# Side-chain substitutions in a nanobody against a YwqK family antitoxin

The target was a YwqK family antitoxin from a Stenotrophomonas toxin-antitoxin system, possibly just one domain of it. The site spanned strands and loops, mixing aromatic and aliphatic side chains with charged ones.

Target sequence: MKNSSLKVVENHFPSGKLESRGTQVDGQWIGIFQRWHESGALFGESEYIDGQLNGMIREWSEDGLLLLSAAVKDGEFHGPYKSWWDSGLLKEEGTFQAGKRIGRYTWYKVDGSVWRSSDIVRD

Starting nanobody: QVQLVESGGGLVQAGGSLRLSCAASGRTFSIFAMGWFRQAPGKEREIVGAIGRISGVTYYADSVRGRVTISRDYAQNTVYLQMNSLKPEDTAVYYCAAPEEPKLKITIDPSEYDYWGQGTQVTVSS

The two are predicted to dock like this:
Amino acid sequence: MKNSSLKVVENHFPSGKLESRGTQVDGQWIGIFQRWHESGALFGESEYIDGQLNGMIREWSEDGLLLLSAAVKDGEFHGPYKSWWDSGLLKEEGTFQAGKRIGRYTWYKVDGSVWRSSDIVRD
Amino acid sequence: QVQLVESGGGLVQAGGSLRLSCAASGRTFSIFAMGWFRQAPGKEREIVGAIGRISGVTYYADSVRGRVTISRDYAQNTVYLQMNSLKPEDTAVYYCAAPEEPKLKITIDPSEYDYWGQGTQVTVSS
Repeated sequence: MKNSSLKVVENHFPSGKLESRGTQVDGQWIGIFQRWHESGALFGESEYIDGQLNGMIREWSEDGLLLLSAAVKDGEFHGPYKSWWDSGLLKEEGTFQAGKRIGRYTWYKVDGSVWRSSDIVRD
Repeated sequence: QVQLVESGGGLVQAGGSLRLSCAASGRTFSIFAMGWFRQAPGKEREIVGAIGRISGVTYYADSVRGRVTISRDYAQNTVYLQMNSLKPEDTAVYYCAAPEEPKLKITIDPSEYDYWGQGTQVTVSS
């Protein structure tokens, strides 16, 4: 028999438009938490397990361009990480492990050219 | 690349309230944690509180717990510090700050914050 309370939790901009929506079990986020620009376009999605970020975080511009796609585990970046300029060109790409960059990591200028590329080795 | 601008400081009587704002501009998608710090004359900069932009997790220093609230605007990279029941001891320059590196977890250590605003003065008269 299930004793947990499950509820959809929403917040709204002062305009009344939906700002965020997620599901809680006993006050803790589970599943996908969504956020919107006030225009109604999707701002972001974040995955939760037991109140902690686990899975993916994604964010979009008002025009629907993906600006961030990052893997998370236990509340930290862990796995593939990509971000983009508002133009749609890559801004950063690489990998995190336990909240820190590892391996090949590249930063790009706004024009799409490489600003820095490093092979990051942890102690 | 990231610029932080505090506003909302001023002179207030003891027992009064102020709301500070911190607006972030530039490469804001890499900022996932923000902190509020203060520095009184002759003292070291100290944490007031911090918030995770995505998680919404907050921290408050014991000296202000119960009297301050940090909140955020999800779609705009702005955080707020609501201060109530102000005391003369709260007189300080208040700074917002953010790490340069993408960090989802908050920290209270000022050395882990890379971007700092110029600060806004809060003066609480007795």

Numbering runs sequentially along each chain, without an antibody scheme. All structures and binding outcomes here were computed predictions, not measurements. Each mutant was built on, and compared with, the best design so far: the incumbent.

## 1. Lys105Leu

Lys105Leu, in CDR3, was predicted to bind more weakly than the starting nanobody. Lysine had lain against target Gly75 and Glu76, forming a salt bridge with the latter. Leucine cannot pair with a charge, which may have mattered, though the mutant had no reliable pose to inspect.

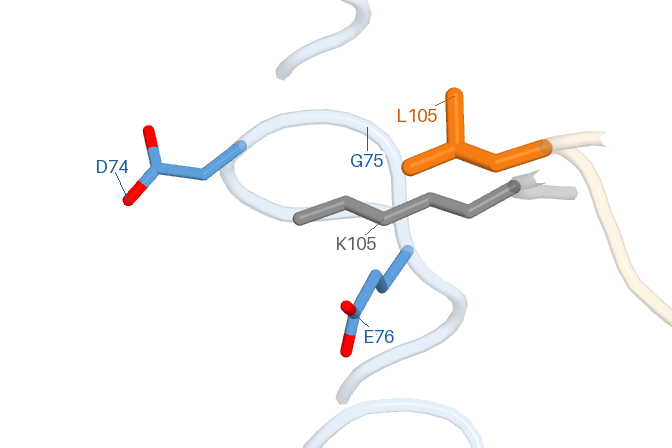
Lys105Leu beside target Asp74, Gly75 and Glu76, with the old side chain gray, the new one orange and target residues blue. Each close-up shows one of several predicted models, with close polar atoms joined by dashes; the text follows the consensus of the predictions, so the two can differ.

## 2. Phe32Met, Ile54Leu and Glu101Arg

These substitutions, one per CDR, gave a large predicted loss. Phe32 had contacted target Leu68 and Phe77, Ile54 target Leu53 and Ile57, and Glu101 had paired with target Arg101. Charge reversal could have introduced repulsion, but no dependable pose emerged and the three effects were inseparable.

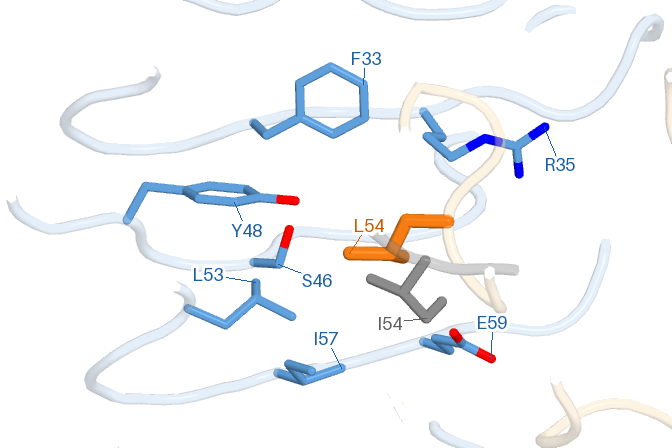
Ile54Leu among target Arg35, Leu53, Ile57 and Glu59.

## 3. Arg27Asn

Arg27Asn, in CDR1, left predicted affinity about unchanged. Arginine had rested on target Trp85, whereas asparagine met target Trp115. Neither contact seemed decisive, and the starting design stayed.

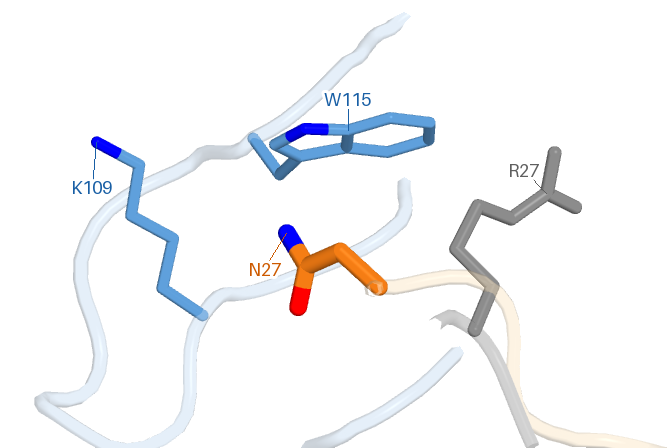
Arg27Asn near target Lys109 and Trp115, with the old binder laid onto the new pose.

## 4. Ser30Asp

Ser30Asp, in CDR1, was expected to enhance affinity and became the incumbent. Serine had lacked a steady partner. Aspartate formed a salt bridge with target Lys91, hydrogen bonds to target Tyr81 and Ser83, and a backbone hydrogen bond to target Glu92. These plausibly outweighed the like charge of Glu92.

Elsewhere, binder Phe29 gained contacts with target Trp107 and Trp115, and binder Glu101 paired with target Arg122.

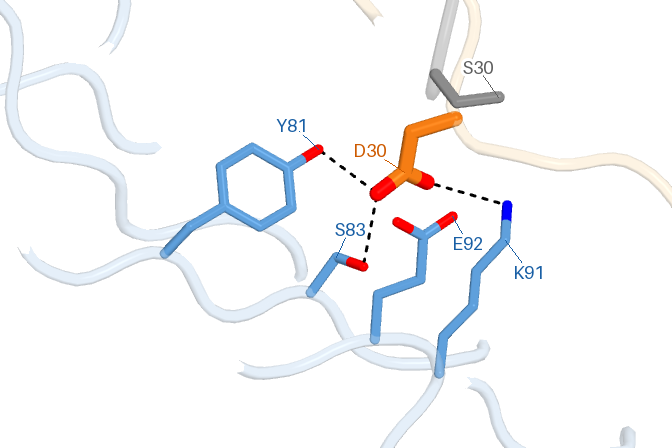
Ser30Asp with target Tyr81, Ser83, Lys91 and Glu92.

## 5. Leu104Ser

With Leu104Ser in CDR3, the nanobody was predicted to bind far more weakly. Leucine had nestled among target Leu53, Ile57, Val72, Glu76 and Phe77. Small, polar serine probably could not cover this mostly hydrophobic patch, and no convincing pose remained.

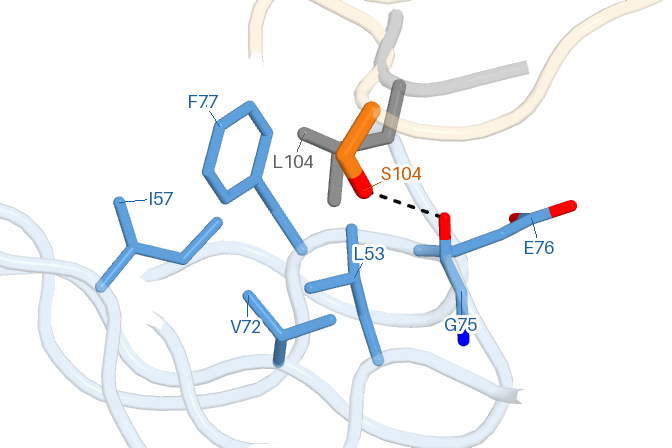
Leu104Ser amid target Leu53, Ile57, Val72 and Phe77.

## 6. Ser55Gly, Pro102Ser and Leu104Ser

This mutant was expected to be a much weaker binder. Ser55 in CDR2 had touched target Trp29, while Pro102 in CDR3 had sat against target Phe77, Phe96 and Arg101. No pose was trustworthy, but Leu104Ser alone had done similar damage, so little could be learned about the other two.

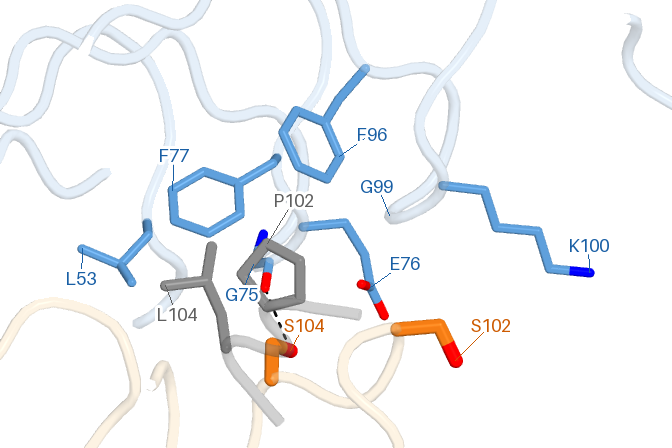
Leu104Ser and Pro102Ser near target Leu53, Phe77 and Phe96.

## 7. Phe32Ser

Phe32Ser was expected to reduce affinity. The ring had covered target Leu68 and Phe77, whereas serine found no lasting contact, and binder Asp30 stopped packing against target Glu92. Lost hydrophobic burial was the likely cause.

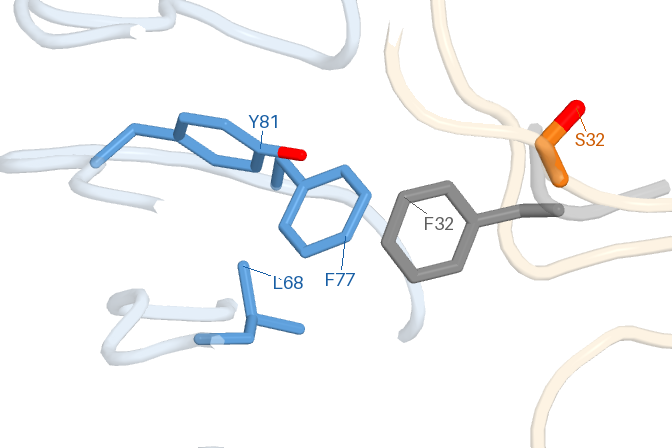
Phe32Ser facing target Leu68, Phe77 and Tyr81.

## 8. Asp30Met, Ile54Gly and Pro102Phe

A large predicted loss followed these substitutions. Methionine removed the charge that paired with target Lys91, glycine removed the side chain against target Leu53 and Ile57, and phenylalanine put a bulky ring where proline had fitted. Without a credible pose, none could be singled out.

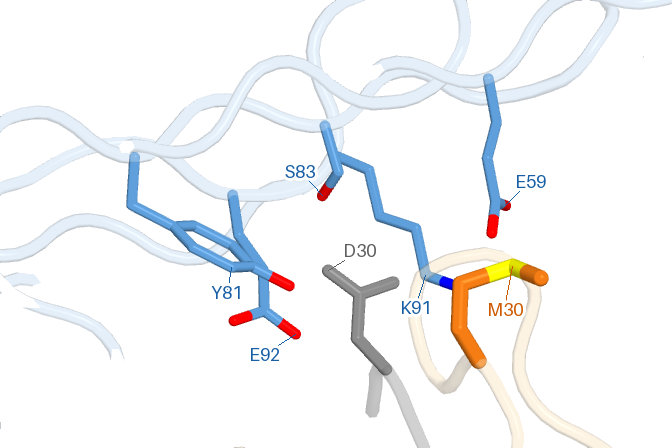
Asp30Met near target Tyr81, Lys91 and Glu92, with the mutant laid onto the earlier pose.

## 9. Phe29Glu, Phe32Tyr and Lys105Phe

This combination was predicted to bind much more weakly. It placed a charge where binder Phe29 had met two target tryptophans, added a hydroxyl to the ring against target Leu68 and Phe77, and removed the charge facing target Glu76. Any could have contributed, and the binder's placement was uncertain.

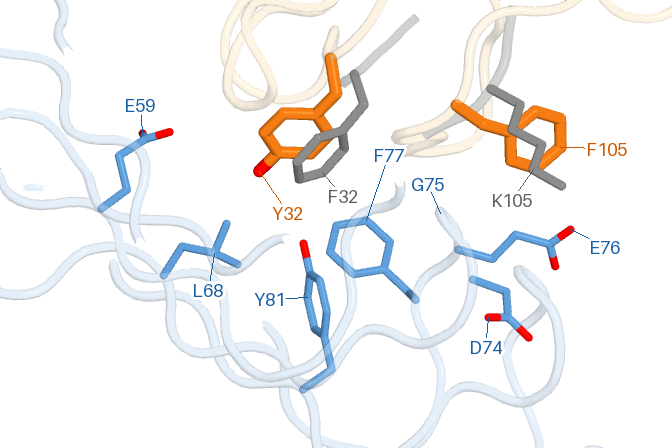
Lys105Phe and Phe32Tyr near target Leu68, Glu76 and Phe77.

## 10. Asp30Ser, Ile54Thr and Lys105Thr

Together these were expected to reduce affinity sharply. They removed the partners of target Lys91 and Glu76 and put a smaller, more polar residue against target Leu53 and Ile57. The effects may have added up, though no reliable pose showed how.

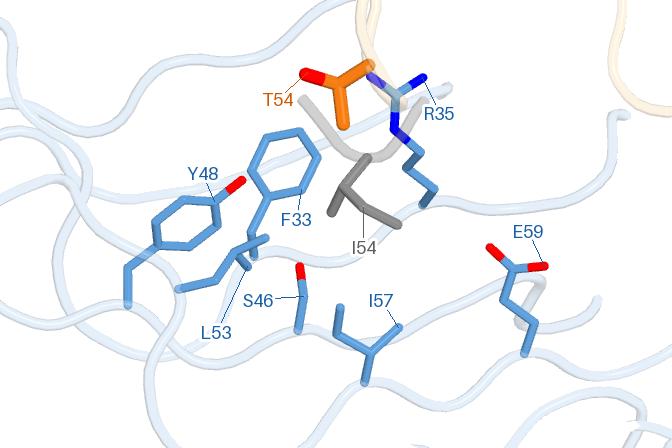
Ile54Thr near target Arg35, Leu53 and Ile57, with the mutant laid onto the earlier pose.

## 11. Phe29Ser, Ser55Thr and Gly56Pro

This mutant was predicted to bind more tightly and replaced the incumbent. In CDR1, position 29 traded its tryptophan contacts for a hydrogen bond to target Lys91. In CDR2, Thr55 touched target Leu53 instead of Trp29 and made a backbone hydrogen bond to target Arg35. Pro56 settled against target Trp29, Phe33 and Tyr48, where glycine had made no steady contact.

Proline stacks well on aromatic rings and stiffens loops, so it may have helped seat CDR2, although the gain belonged to the trio. Binder Arg53 and Ile54 also added contacts, while Asp30 lost its salt bridge and two hydrogen bonds.

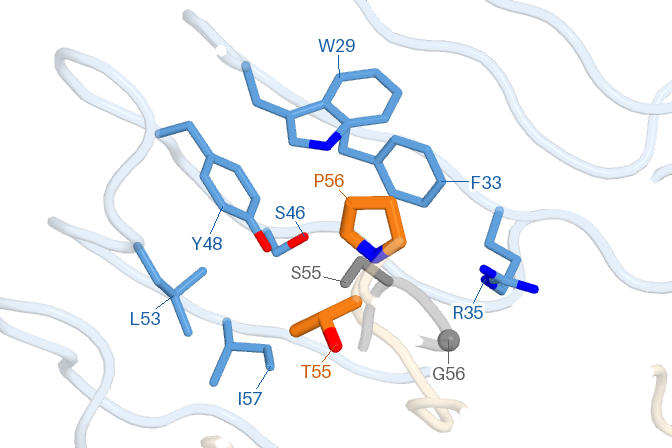
Ser55Thr and Gly56Pro with target Trp29, Phe33, Arg35, Tyr48 and Leu53.

## 12. Lys103Arg, Lys105Leu and Thr107Ser

These CDR3 substitutions made little difference to predicted binding and were not kept. Arg103 only grazed target Phe77, and position 107 had no steady partner either way. Leu105 still lay against target Gly75 and Glu76, but lost the salt bridge and a hydrogen bond to the target's Asp74 backbone. Set beside mutant 1, this suggested that the lysine's value depended on context.

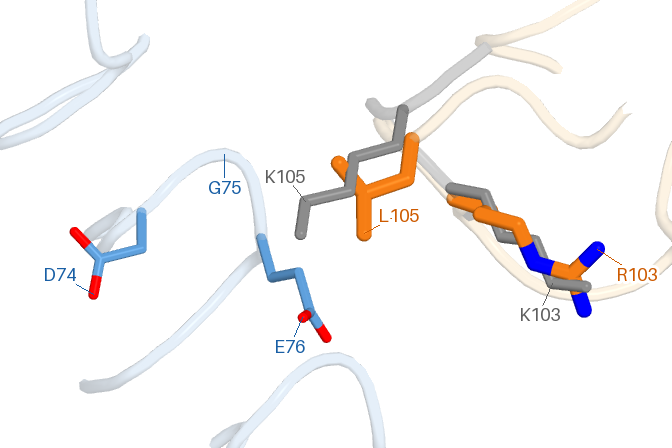
Lys105Leu and Lys103Arg with target Asp74, Gly75 and Glu76.

## 13. Ser29Leu, Pro56Gly and Pro102Ser

The result was a predicted loss. Leu29 could not keep serine's hydrogen bond to target Lys91, Gly56 left the aromatic cluster, and Ser102 retained only target Phe96 of proline's three partners. The pose shifted and binder Asp30 recovered its polar contacts, apparently without making up for the lost packing.

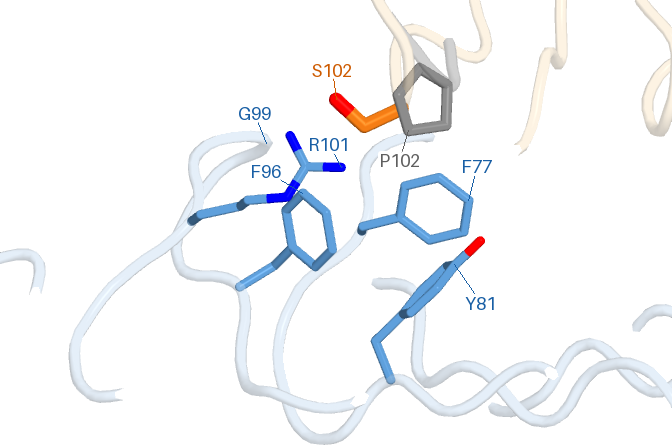
Pro102Ser beside target Phe77, Phe96 and Arg101.

## 14. Thr55Gly

Thr55Gly was expected to be a weaker binder. Threonine's contact with target Leu53 and backbone hydrogen bond to target Arg35 gave way to glancing contacts, and binder Arg53 and Ile54 each lost a partner. Glycine may have loosened CDR2, outweighing the return of the salt bridge from binder Asp30 to target Lys91.

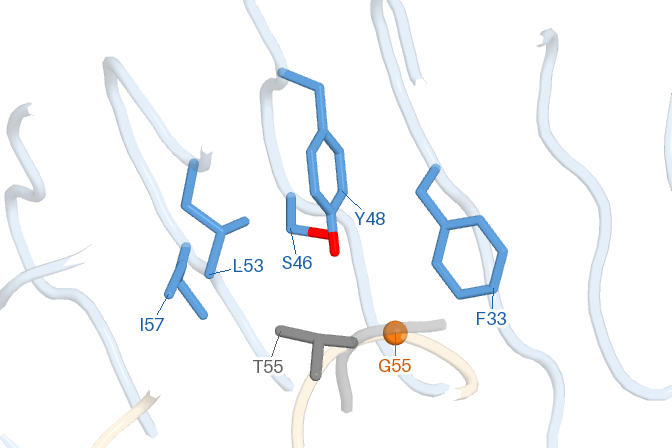
Thr55Gly near target Phe33, Tyr48 and Leu53.

## 15. Ala33Ile, Lys103Arg and Ile108Val

A predicted gain made this mutant the incumbent. Direct contacts did not explain it: binder positions 33 (CDR1) and 108 (CDR3) had no steady partner before or after, and Arg103 merely brushed target Phe77. Elsewhere, binder Asp30 regained its salt bridge to target Lys91 and binder Arg53 added a backbone hydrogen bond to target Arg35, perhaps through subtle repositioning of the loops.

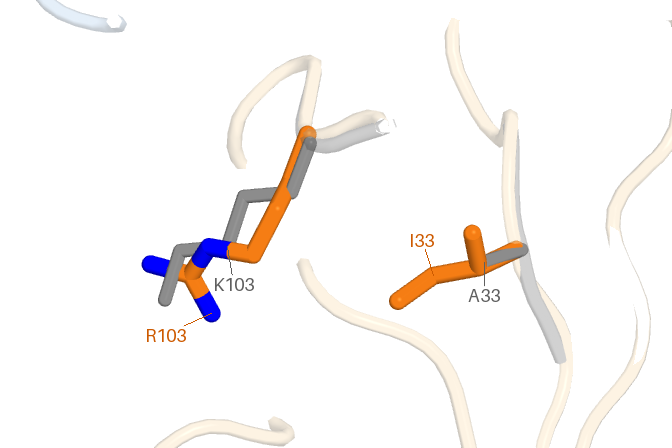
Lys103Arg and Ala33Ile, with no target residue close enough to draw.

## 16. Thr55Ile

Thr55Ile was predicted to bind more weakly. Isoleucine kept both the backbone hydrogen bond to target Arg35 and the contact with target Leu53, so local contacts offered no explanation. Binder Arg27 and Leu104 gained contacts, while Lys105 lost its hydrogen bond to target Asp74. Threonine's size or hydroxyl may simply have fitted better.

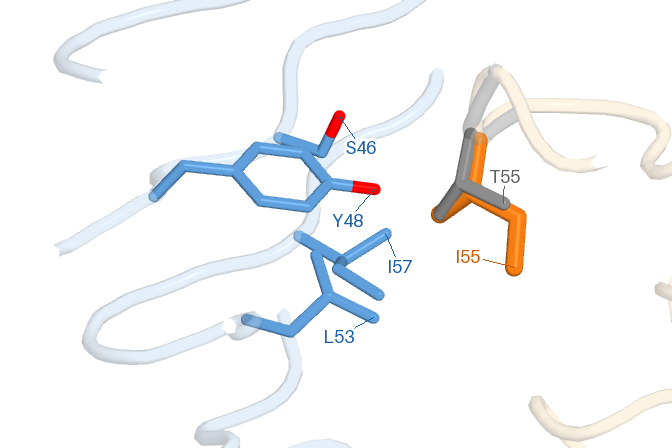
Thr55Ile near target Tyr48, Leu53 and Ile57.

## 17. Asp30Val, Pro56Arg and Pro102Ser

These substitutions were expected to reduce affinity greatly. Valine could not pair with target Lys91, and both prolines that had rested on target aromatics became flexible, polar residues. No dependable pose was found, and their separate costs stayed unknown.

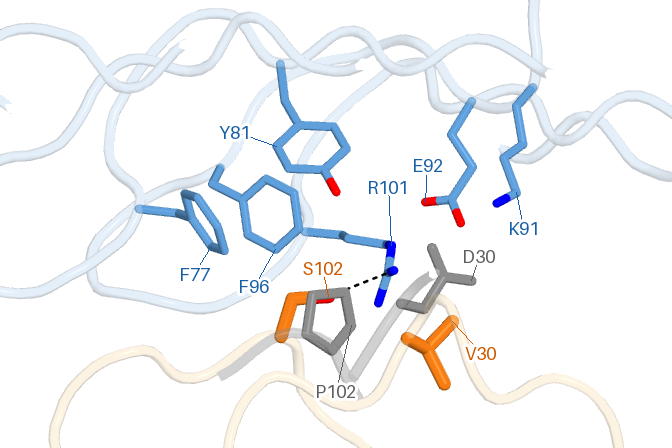
Pro102Ser and Asp30Val near target Phe77, Lys91, Glu92 and Phe96.

## What the predictions favor

The best design was mutant 15, predicted to bind far more tightly than the start, with a confidently modelled interface. It carried Phe29Ser, Ser30Asp, Ala33Ile, Ser55Thr, Gly56Pro, Lys103Arg and Ile108Val.

Final nanobody: QVQLVESGGGLVQAGGSLRLSCAASGRTSDIFIMGWFRQAPGKEREIVGAIGRITPVTYYADSVRGRVTISRDYAQNTVYLQMNSLKPEDTAVYYCAAPEEPRLKITVDPSEYDYWGQGTQVTVSS

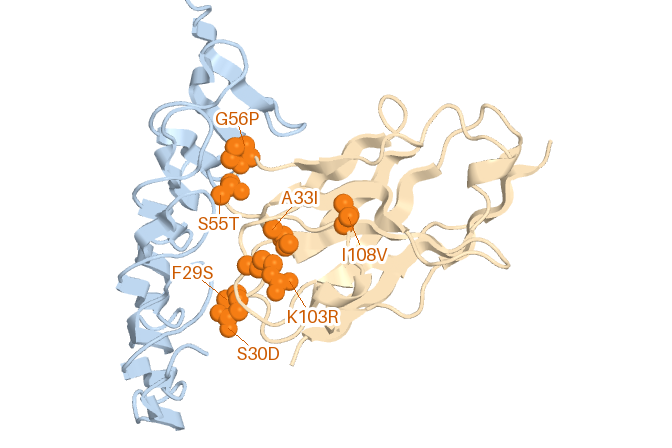
The final complex, with the target pale blue, the binder pale orange and substituted side chains as orange spheres.

The predictions favored hydrophobic cover around target Phe77, supplied by binder Phe32 and Leu104. Serine at either position gave a predicted loss on its own. Pro102 joined that patch, though it was never changed alone.

In CDR2, they favored threonine at 55 over glycine or isoleucine, with Ile54 against target Ile57 and Pro56 against target Trp29, Phe33 and Tyr48. Evidence for those last two came only from combined substitutions. Binder residues 53 to 55 all made backbone hydrogen bonds with target Arg35.

Among polar contacts, binder Asp30 had the clearest support, facing target Lys91 alongside binder Ser29. Lys105 opposite target Glu76 helped in one background but seemed dispensable in another. Binder Arg53 and Glu101 paired with target Glu59 and Arg101, respectively, but neither was tested alone.

Overall, the predictions argued against shrinking the hydrophobic anchors or making them polar, introducing glycine into CDR2, and stripping away several complementary charges at once.